A binder for this site on a bacterial thioredoxin-dependent peroxiredoxin, an enzyme that reduces peroxides, faces a mixed chemical surface. Nonpolar side chains lie close to hydroxyls, backbone amides and charged groups. Covering nonpolar surface is generally favorable, but polar groups that lose their water need new partners, and a 91-residue helical minibinder has to balance the two.

Target sequence: MTTLKAGDKAPDFKAEDQDGNEIKLSDYKGRKLVLFFYPKASTPGCTAEACNLNENYDKLKEEGYEILGVSADSKKKQQNFKEKYDFQYPLLADEDKKLINAYGVWGPKKFMGKEYEGIHRTTFLIDENGKIEEVISNVKTKEHTDQILK

Starting binder: SRRFYERFSRSLLRLMRALVRSRLTPEEFARRLIAILERAVEAARRELPPEKVQEIVPYRDHVKEKLREGVTVDDADALYELFMDILSALR

Structure prediction before any mutation:
């Protein structure tokens, strides 16, 4: 799906979070980053994934990771999602899909024999210098922190 | 019907919360969704026009088929979204 791999420079981005605050990749220089893409806010799998990361927020911080979520949902939907579950990290509202497409995670999906396009659930681990350390394509939502810290 | 929508959307949200809290696998989610759907079909036959009951029945049958094939987390998300859409259309 994505052509990005370990060793690649993470694509630059500038996007707004749930509150309209601008966030750039350069804001994370000097820290590692869990950049996770989820198909749609407030769905069961996306909620399970985001809650797993939130429940392990302190553990991930101790290992040097900041966390940043991305979907094509509006700022309002991301705000509602973040507030309902008290996520300790920002959710980017990438409605125009610039960030989603830059990371190559938008593509064909199938449901009930019908094709549509959407985000393929993917997590990028980005090092302190903006270099991709790992691409996790087979996300295990309830065990996602374990996948990251293995 | 608004009451039908509220009743069954509440049940579906409760089920979603159970999955989130790591108590259910996607397969267990689908099994419990079938239980909700059986109750929804029964209620719809009593409370809604027959053509609206036919909106729910094929979906229930599809979930049973999907359970036999195996249910991924992405399948659970898609099933959740579809049922919410069906319920909203029956409001």
């Amino acid at each position: 799906m994505t052509t990005l791999k370990a060793g690649d420079k993470a694509p630059d981005f500038k996007a707004e979070d749930q509150d309209g605050n601008e966030i750039k990749l350069s804001d994370y220089k000097g820290r590692k980053l869990v950049l996770f893409f989820y198909p749609k806010a407030s769905t069961p799998g996306c909620t399970a994934e985001a809650c797993n990361l939130n429940e392990n927020y302190d553990k991930l911080k101790e290992e040097g990771y900041e966390i940043l979520g991305v979907s094509a949902d509006s700022k309002k939907k991301q705000q509602n999602f973040k507030e309902k579950y008290d996520f300790q990290y920002p959710l980017l509202a990438d409605e125009d899909k610039k960030l989603i497409n830059a990371y190559g995670v938008w593509g064909p999906k199938k449901f009930m024999g019908k094709e549509y396009e959407g985000i393929h659930r993917t997590t990028f681990l980005i090092d302190e210098n903006g270099k991709i350390e790992e691409v996790i394509s087979n996300v295990k939502t309830k065990e996602h922190t374990d996948q990251i810290l293995k | 019907s608004r009451r039908f929508y509220e009743r069954f959307s509440r049940s579906l949200l409760r089920l979603m919360r159970a999955l989130v809290r790591s108590r259910l696998t996607p397969e267990e989610f689908a099994r419990r969704l079938i239980a909700i759907l059986e109750r929804a079909v029964e209620a719809a036959r009593r409370e809604l026009p027959p053509e609206k009951v036919q909106e729910i029945v094929p979906y229930r049958d599809h979930v049973k088929e999907k359970l036999r094939e195996g249910v991924t987390v992405d399948d659970a998300d898609a099933l959740y979204e579809l049922f919410m859409d069906i319920l909203s259309a029956l409001r």

Every structure and every judgment about binding here comes from computation, and none from experiment. Each round makes one or more substitutions in the parent, the best design so far, and is compared with it. Residues of the peroxiredoxin are introduced with the word "target"; all others belong to the binder.

## Round 1: Y80Q

Q: What does Y80Q do in helix 4?

A: It is predicted to impair binding severely. The Y80 ring rests against target T43 and P44, whereas the glutamine variant cannot be placed reliably on the target. A flexible, polar amide is probably a poor replacement for a broad aromatic face beside proline.

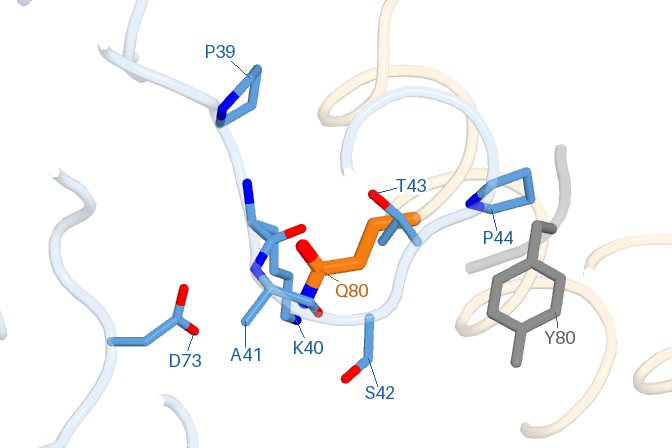
Y80Q laid onto the parent's pose, with the old side chain gray, the new one orange and target residues, including T43 and P44, blue. These views use one predicted model apiece and draw its polar contacts as dashes; some don't hold up in repeat predictions, and the text doesn't count them.

## Round 2: E81R

Q: How does the charge reversal E81R fare in helix 4?

A: It ranks about the same, so the parent stays. E81 forms a salt bridge with target K40 and lies against target K40 and T43. Arginine keeps that packing but brings like charges together, while D77 gains a hydrogen bond to the backbone of target C46. The salt bridge appears dispensable, although the new bond may offset its loss.

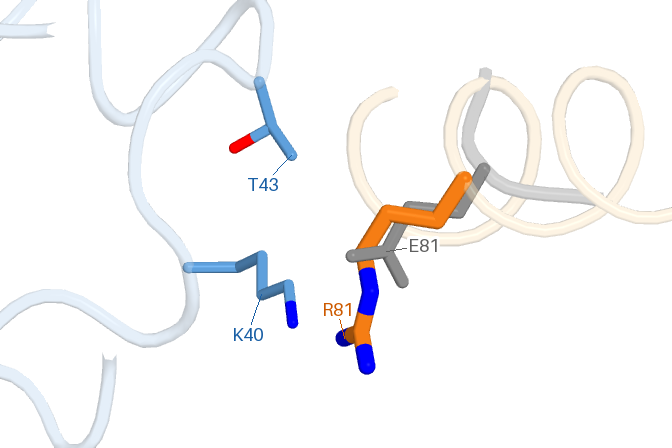
E81R beside target K40 and T43.

## Round 3: L19E/L24F/D77F/E81M

Q: What happens when L19E/L24F/D77F/E81M are made together?

A: The variant is expected to be a much weaker binder. In the parent, L19 touches target P44, and L19 and L24 make backbone hydrogen bonds with target K142. D77 bonds to target T43, G45 and R121, and E81 pairs with target K40. The variant has no dependable pose. Removing two paired acids and adding charge at a nonpolar contact could all contribute, but no single substitution can be blamed.

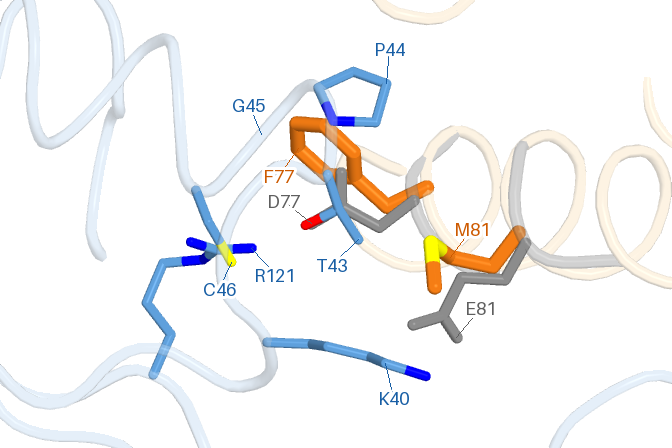
D77F and E81M laid onto the parent's pose near target K40, T43, G45 and R121.

## Round 4: V20E

Q: What follows from V20E in helix 1?

A: The design is predicted to bind worse. V20 sits against target T47, A48 and C51, and with glutamate the binder's placement becomes uncertain. A likely cost is drawing a carboxylate out of water onto a patch suited to a small nonpolar group.

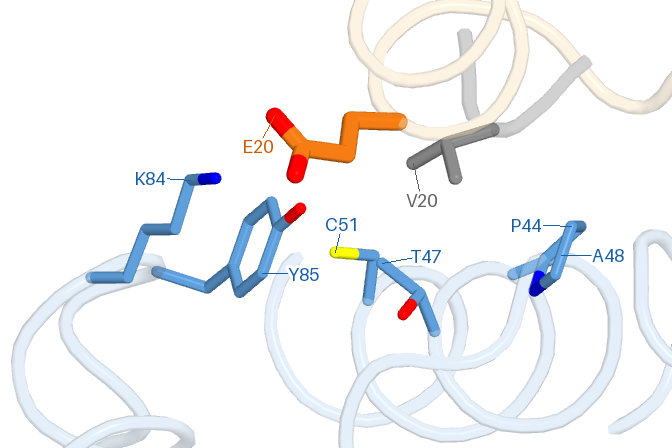
V20E laid onto the parent's pose near target T47, A48 and C51.

## Round 5: V73D

Q: What follows from V73D in helix 4?

A: The design is predicted to bind far better and becomes the parent. Aspartate keeps valine's contacts with target G45 and T141, adding a hydrogen bond to target T141 and a salt bridge to target K142. Polar partners that valine could not use probably explain the gain. Elsewhere, D74 gains a salt bridge to target K109, while V20 loses contact with target T47, and L82 with target F111.

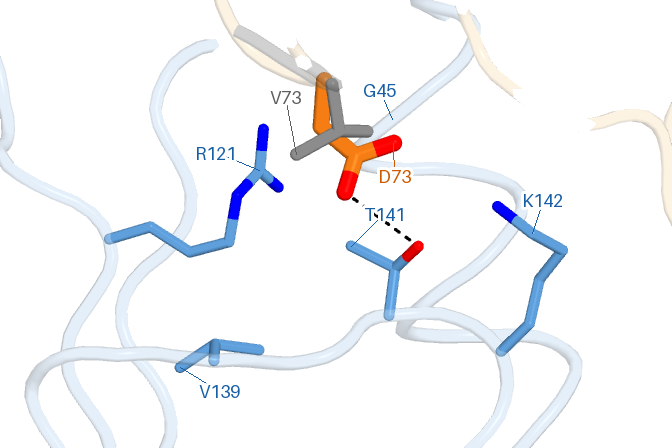
V73D among target G45, T141 and K142.

## Round 6: H62F

Q: How does H62F, an exchange of rings in helix 3, compare?

A: It ranks far lower. H62 leans on target M112, and the phenylalanine variant yields no trustworthy model of the complex. Phenylalanine normally suits a methionine neighbor, so this contact does not explain the result.

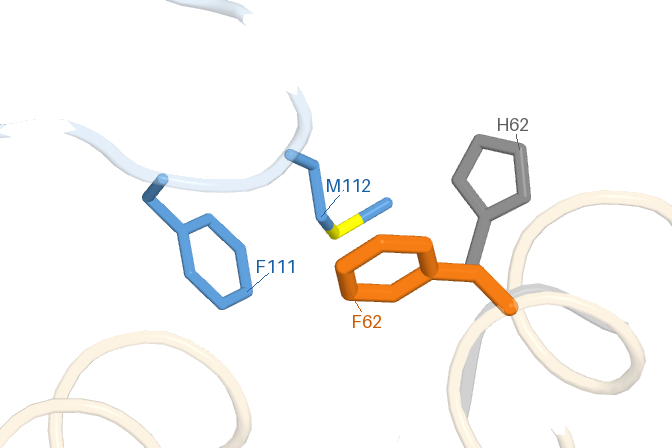
H62F laid onto the parent's pose beside target F111 and M112.

## Round 7: Y59L

Q: What is the effect of Y59L in helix 3?

A: It is predicted to improve binding and is carried forward with V73D. Neither tyrosine nor leucine keeps a steady contact with the target, but H62 and L82 now both reach target F111. The benefit may be indirect, through a change in how helices 3 and 4 settle against that ring.

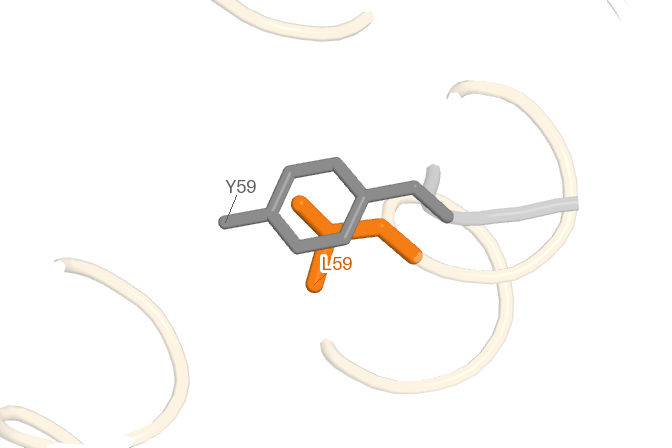
Y59L, with no target residue close enough to be drawn.

## Round 8: P58E

Q: Where does P58E, also in helix 3, leave the design?

A: Predicted binding is essentially unchanged, and the parent is kept. Proline only grazes target M112, and glutamate finds no lasting partner, which suggests that this position contributes little to the interface.

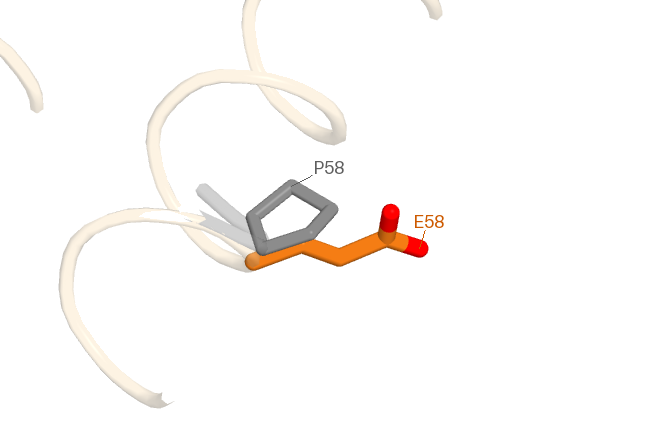
P58E, with no target residue near enough to show.

## Round 9: F29H

Q: What does F29H do in helix 2?

A: This variant is expected to be a far weaker binder. Histidine still meets target P44, as phenylalanine does, though V20 loses a contact it has in the parent with target Y85. Touching the proline is apparently not enough; a smaller, more polar ring may cover it less well or support the neighboring helix differently.

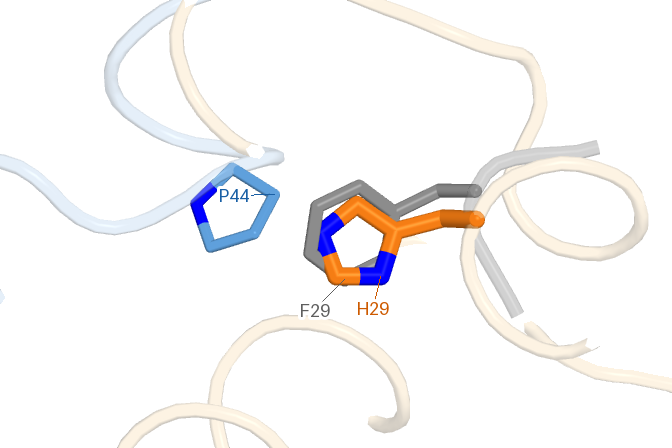
F29H next to target P44.

## Round 10: D74A

Q: How does the design respond to D74A in helix 4?

A: It is predicted to bind much worse. D74 forms salt bridges with target K109 and R121, whereas alanine makes no consistent contact. Losing the negative charge that serves these basic residues is the likely cause.

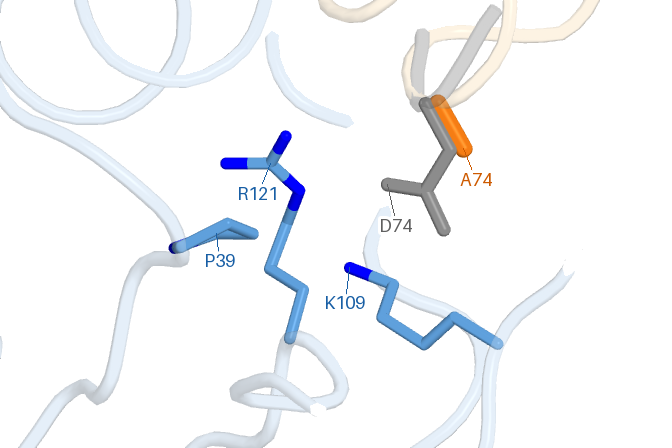
D74A near target P39, K109 and R121.

## Round 11: D74Q

Q: What about D74Q, a polar but neutral side chain at the same position?

A: It ranks far below the parent. Glutamine touches target K109 but forms neither salt bridge. L24 gains a backbone hydrogen bond with target K142, and D73 loses contact with target G45. Taken with D74A, this suggests that position 74 needs the charge itself.

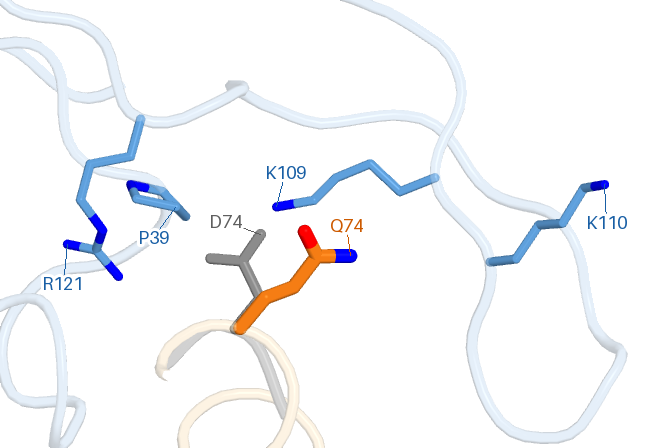
D74Q near target K109, K110 and R121.

## Round 12: D77Y

Q: What comes of D77Y in helix 4?

A: The substitution is predicted to impair binding greatly. D77 hydrogen-bonds to target T43 and the backbone of target G45, and forms a salt bridge with target R121. With tyrosine, no convincing bound arrangement emerges. A bulky neutral ring probably cannot fit where a compact carboxylate satisfies these partners together.

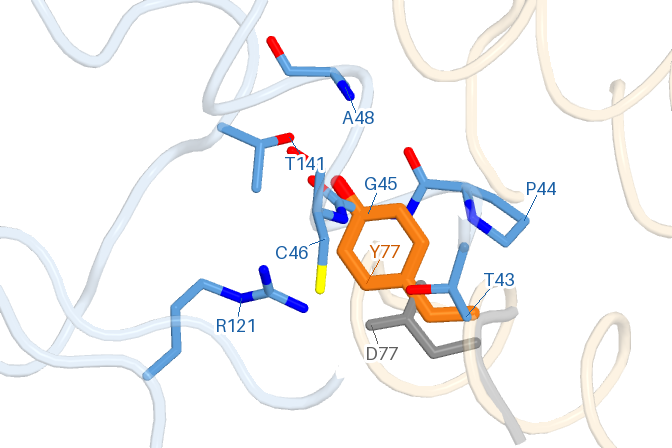
D77Y laid onto the parent's pose among target T43, G45, C46 and R121.

## Round 13: D73H

Q: How does D73H compare with the parent?

A: It is expected to be a much weaker binder. In the current parent, D73 nestles against target G45 and T141 and hydrogen-bonds to the latter. The histidine variant's position on the target is uncertain. Since both valine and histidine rank well below aspartate, a small acid seems to suit this spot near target K142.

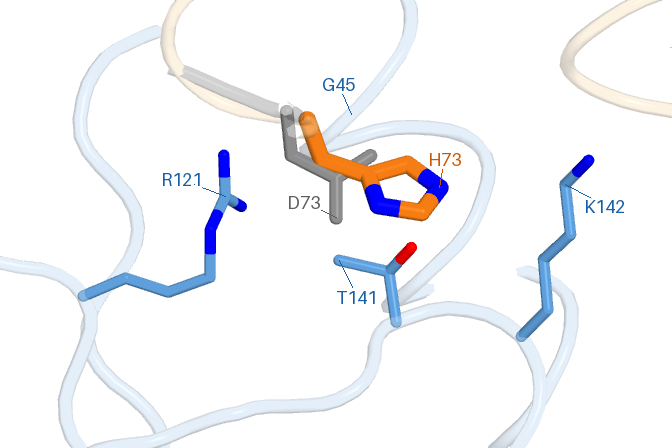
D73H among target G45, R121, T141 and K142.

## Round 14: D77T

Q: What happens with D77T, which puts a small hydroxyl side chain in helix 4?

A: The design ranks far lower. Aspartate's links to target T43, G45 and R121 give way to a complex that cannot be modelled with confidence. Threonine can hydrogen-bond but has less reach and no charge, so excess bulk is unlikely to be the whole problem at this position.

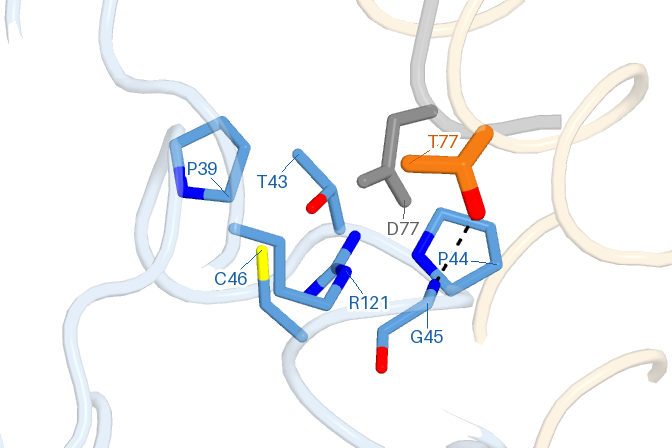
D77T among target T43, G45, C46 and R121.

## Round 15: F29M

Q: How does F29M fare in helix 2?

A: It is predicted to bind far worse. Methionine loses the ring's contact with target P44. M16 also parts from target P44 and T47, and V20 from target C51, which R23 now touches. These wider changes suggest that a large, rigid side chain at position 29 helps hold helix 1 against the target.

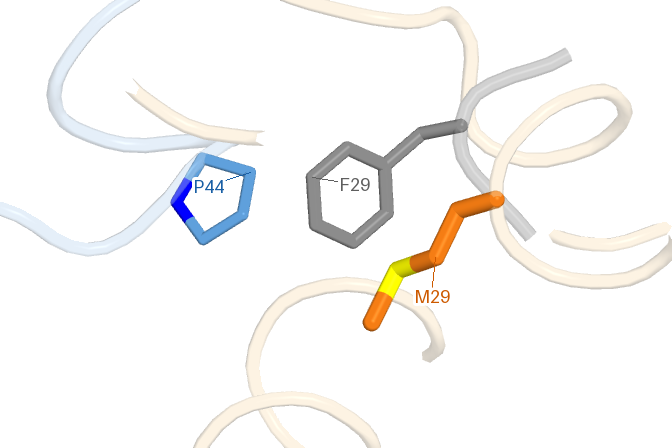
F29M next to target P44.

## Round 16: R23W

Q: What does R23W do in the loop after helix 1?

A: A much weaker binder is expected. R23 forms a salt bridge with target E55, while tryptophan has no stable contact. M16 loses target T47, and V20 trades target C51 and Y85 for target P44, although L24 gains a backbone hydrogen bond with target K142. The salt bridge may help anchor this end of helix 1.

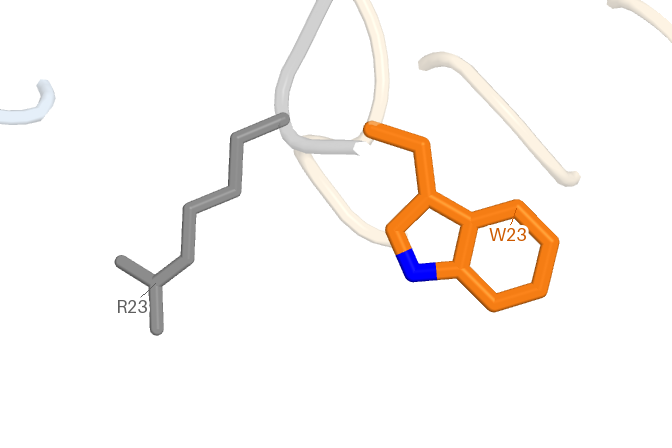
R23W with the parent laid onto the variant's pose and no target residue close enough to be drawn.

## Round 17: D77H

Q: Where does D77H rank?

A: It ranks far lower than the parent. Aspartate's bonds to target T43, G45 and R121 have no clear counterpart, because the variant cannot be positioned reliably. Histidine, threonine and tyrosine can all hydrogen-bond, so their shared result points to a need for aspartate's negative charge and compact shape.

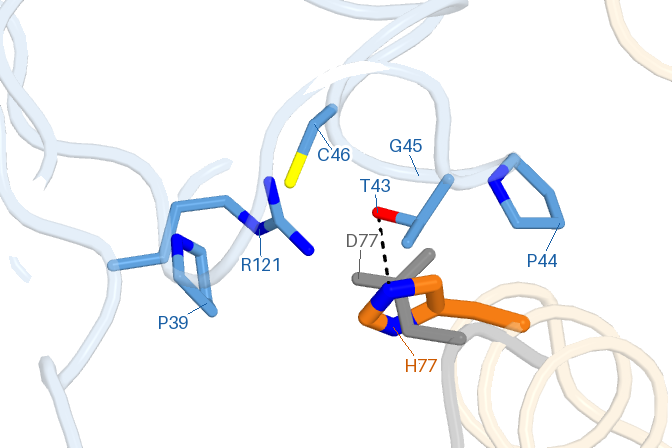
D77H among target T43, G45, C46 and R121.

## Round 18: F29W/P58E/E81T/L82R

Q: What happens when F29W/P58E/E81T/L82R are made together?

A: The variant is expected to be a stronger binder, and all four substitutions are kept. W29 retains the contact with target P44, R82 takes over leucine's contact with target F111, and E58, like proline, only brushes target M112. T81 still touches target K40 but gives up the salt bridge and the contact with target T43.

Elsewhere, L19 reaches target T47 and D77 adds a hydrogen bond to the backbone of target C46, while D74 loses its salt bridge to target K109. The larger ring may cover the proline better, and arginine can lie favorably along an aromatic face. However, only P58E has been tried alone, with little effect, so the gain belongs to the combination.

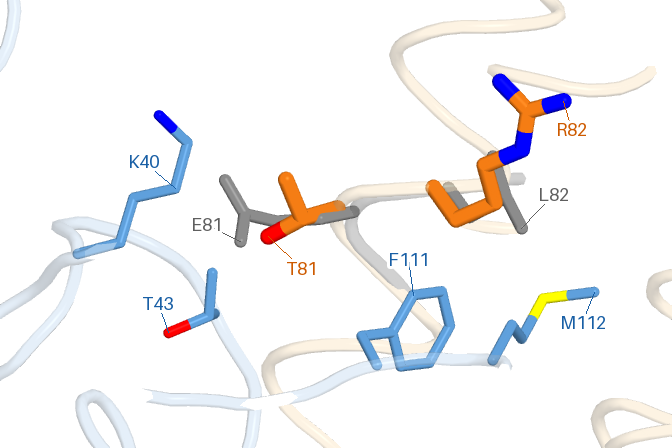
E81T and L82R near target K40, T43, F111 and M112.

## The resulting design

The best design overall is that of round 18, which carries F29W/P58E/Y59L/V73D/E81T/L82R. It is predicted to bind far better than the starting binder, and its interface is modelled with confidence.

Final sequence: SRRFYERFSRSLLRLMRALVRSRLTPEEWARRLIAILERAVEAARRELPPEKVQEIVELRDHVKEKLREGVTDDDADALYTRFMDILSALR

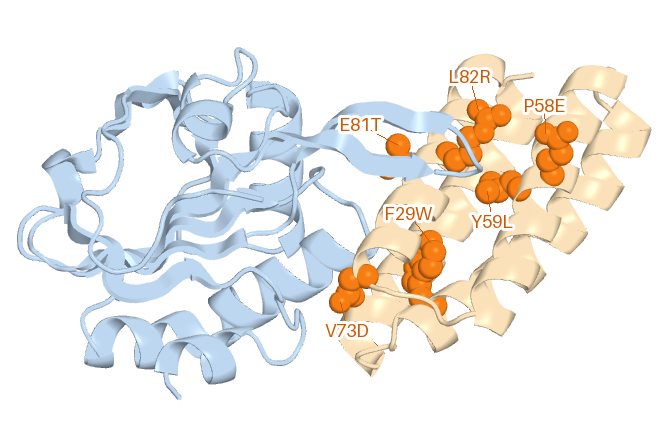
The whole final complex, with the target pale blue, the binder pale orange and side chains that differ from the start shown as orange spheres.

## What this target wants from a binder

Above all, the predictions favor three aspartates on helix 4. D77 engages target T43, the backbone of target G45 and C46, and target R121. D74 also pairs with target R121, and D73 hydrogen-bonds to target T141. Every alternative tried at these positions ranks far lower, even those able to hydrogen-bond.

Next to these acids, the predictions favor aromatic cover for target P44, from Y80 and a large, mostly nonpolar ring at position 29. Phenylalanine serves there, as does tryptophan within the final combination. Helix 1 supplies nonpolar contacts through M16, L19 and V20, followed by the positive R23 opposite target E55. H62, A78, L79 and R82 gather around target F111, and leucine is preferred to tyrosine at position 59, apparently for indirect reasons. Positions 58 and 81 look more permissive.

On these predictions, the changes to avoid are removing any of the three carboxylates, replacing the rings at positions 29 and 80 with smaller polar or flexible side chains, placing an acid at position 20, and exchanging R23 or H62 for a hydrophobic aromatic residue. The contrast between V20E and V73D carries the broader lesson: an added charge is favored where the target has partners positioned to receive it.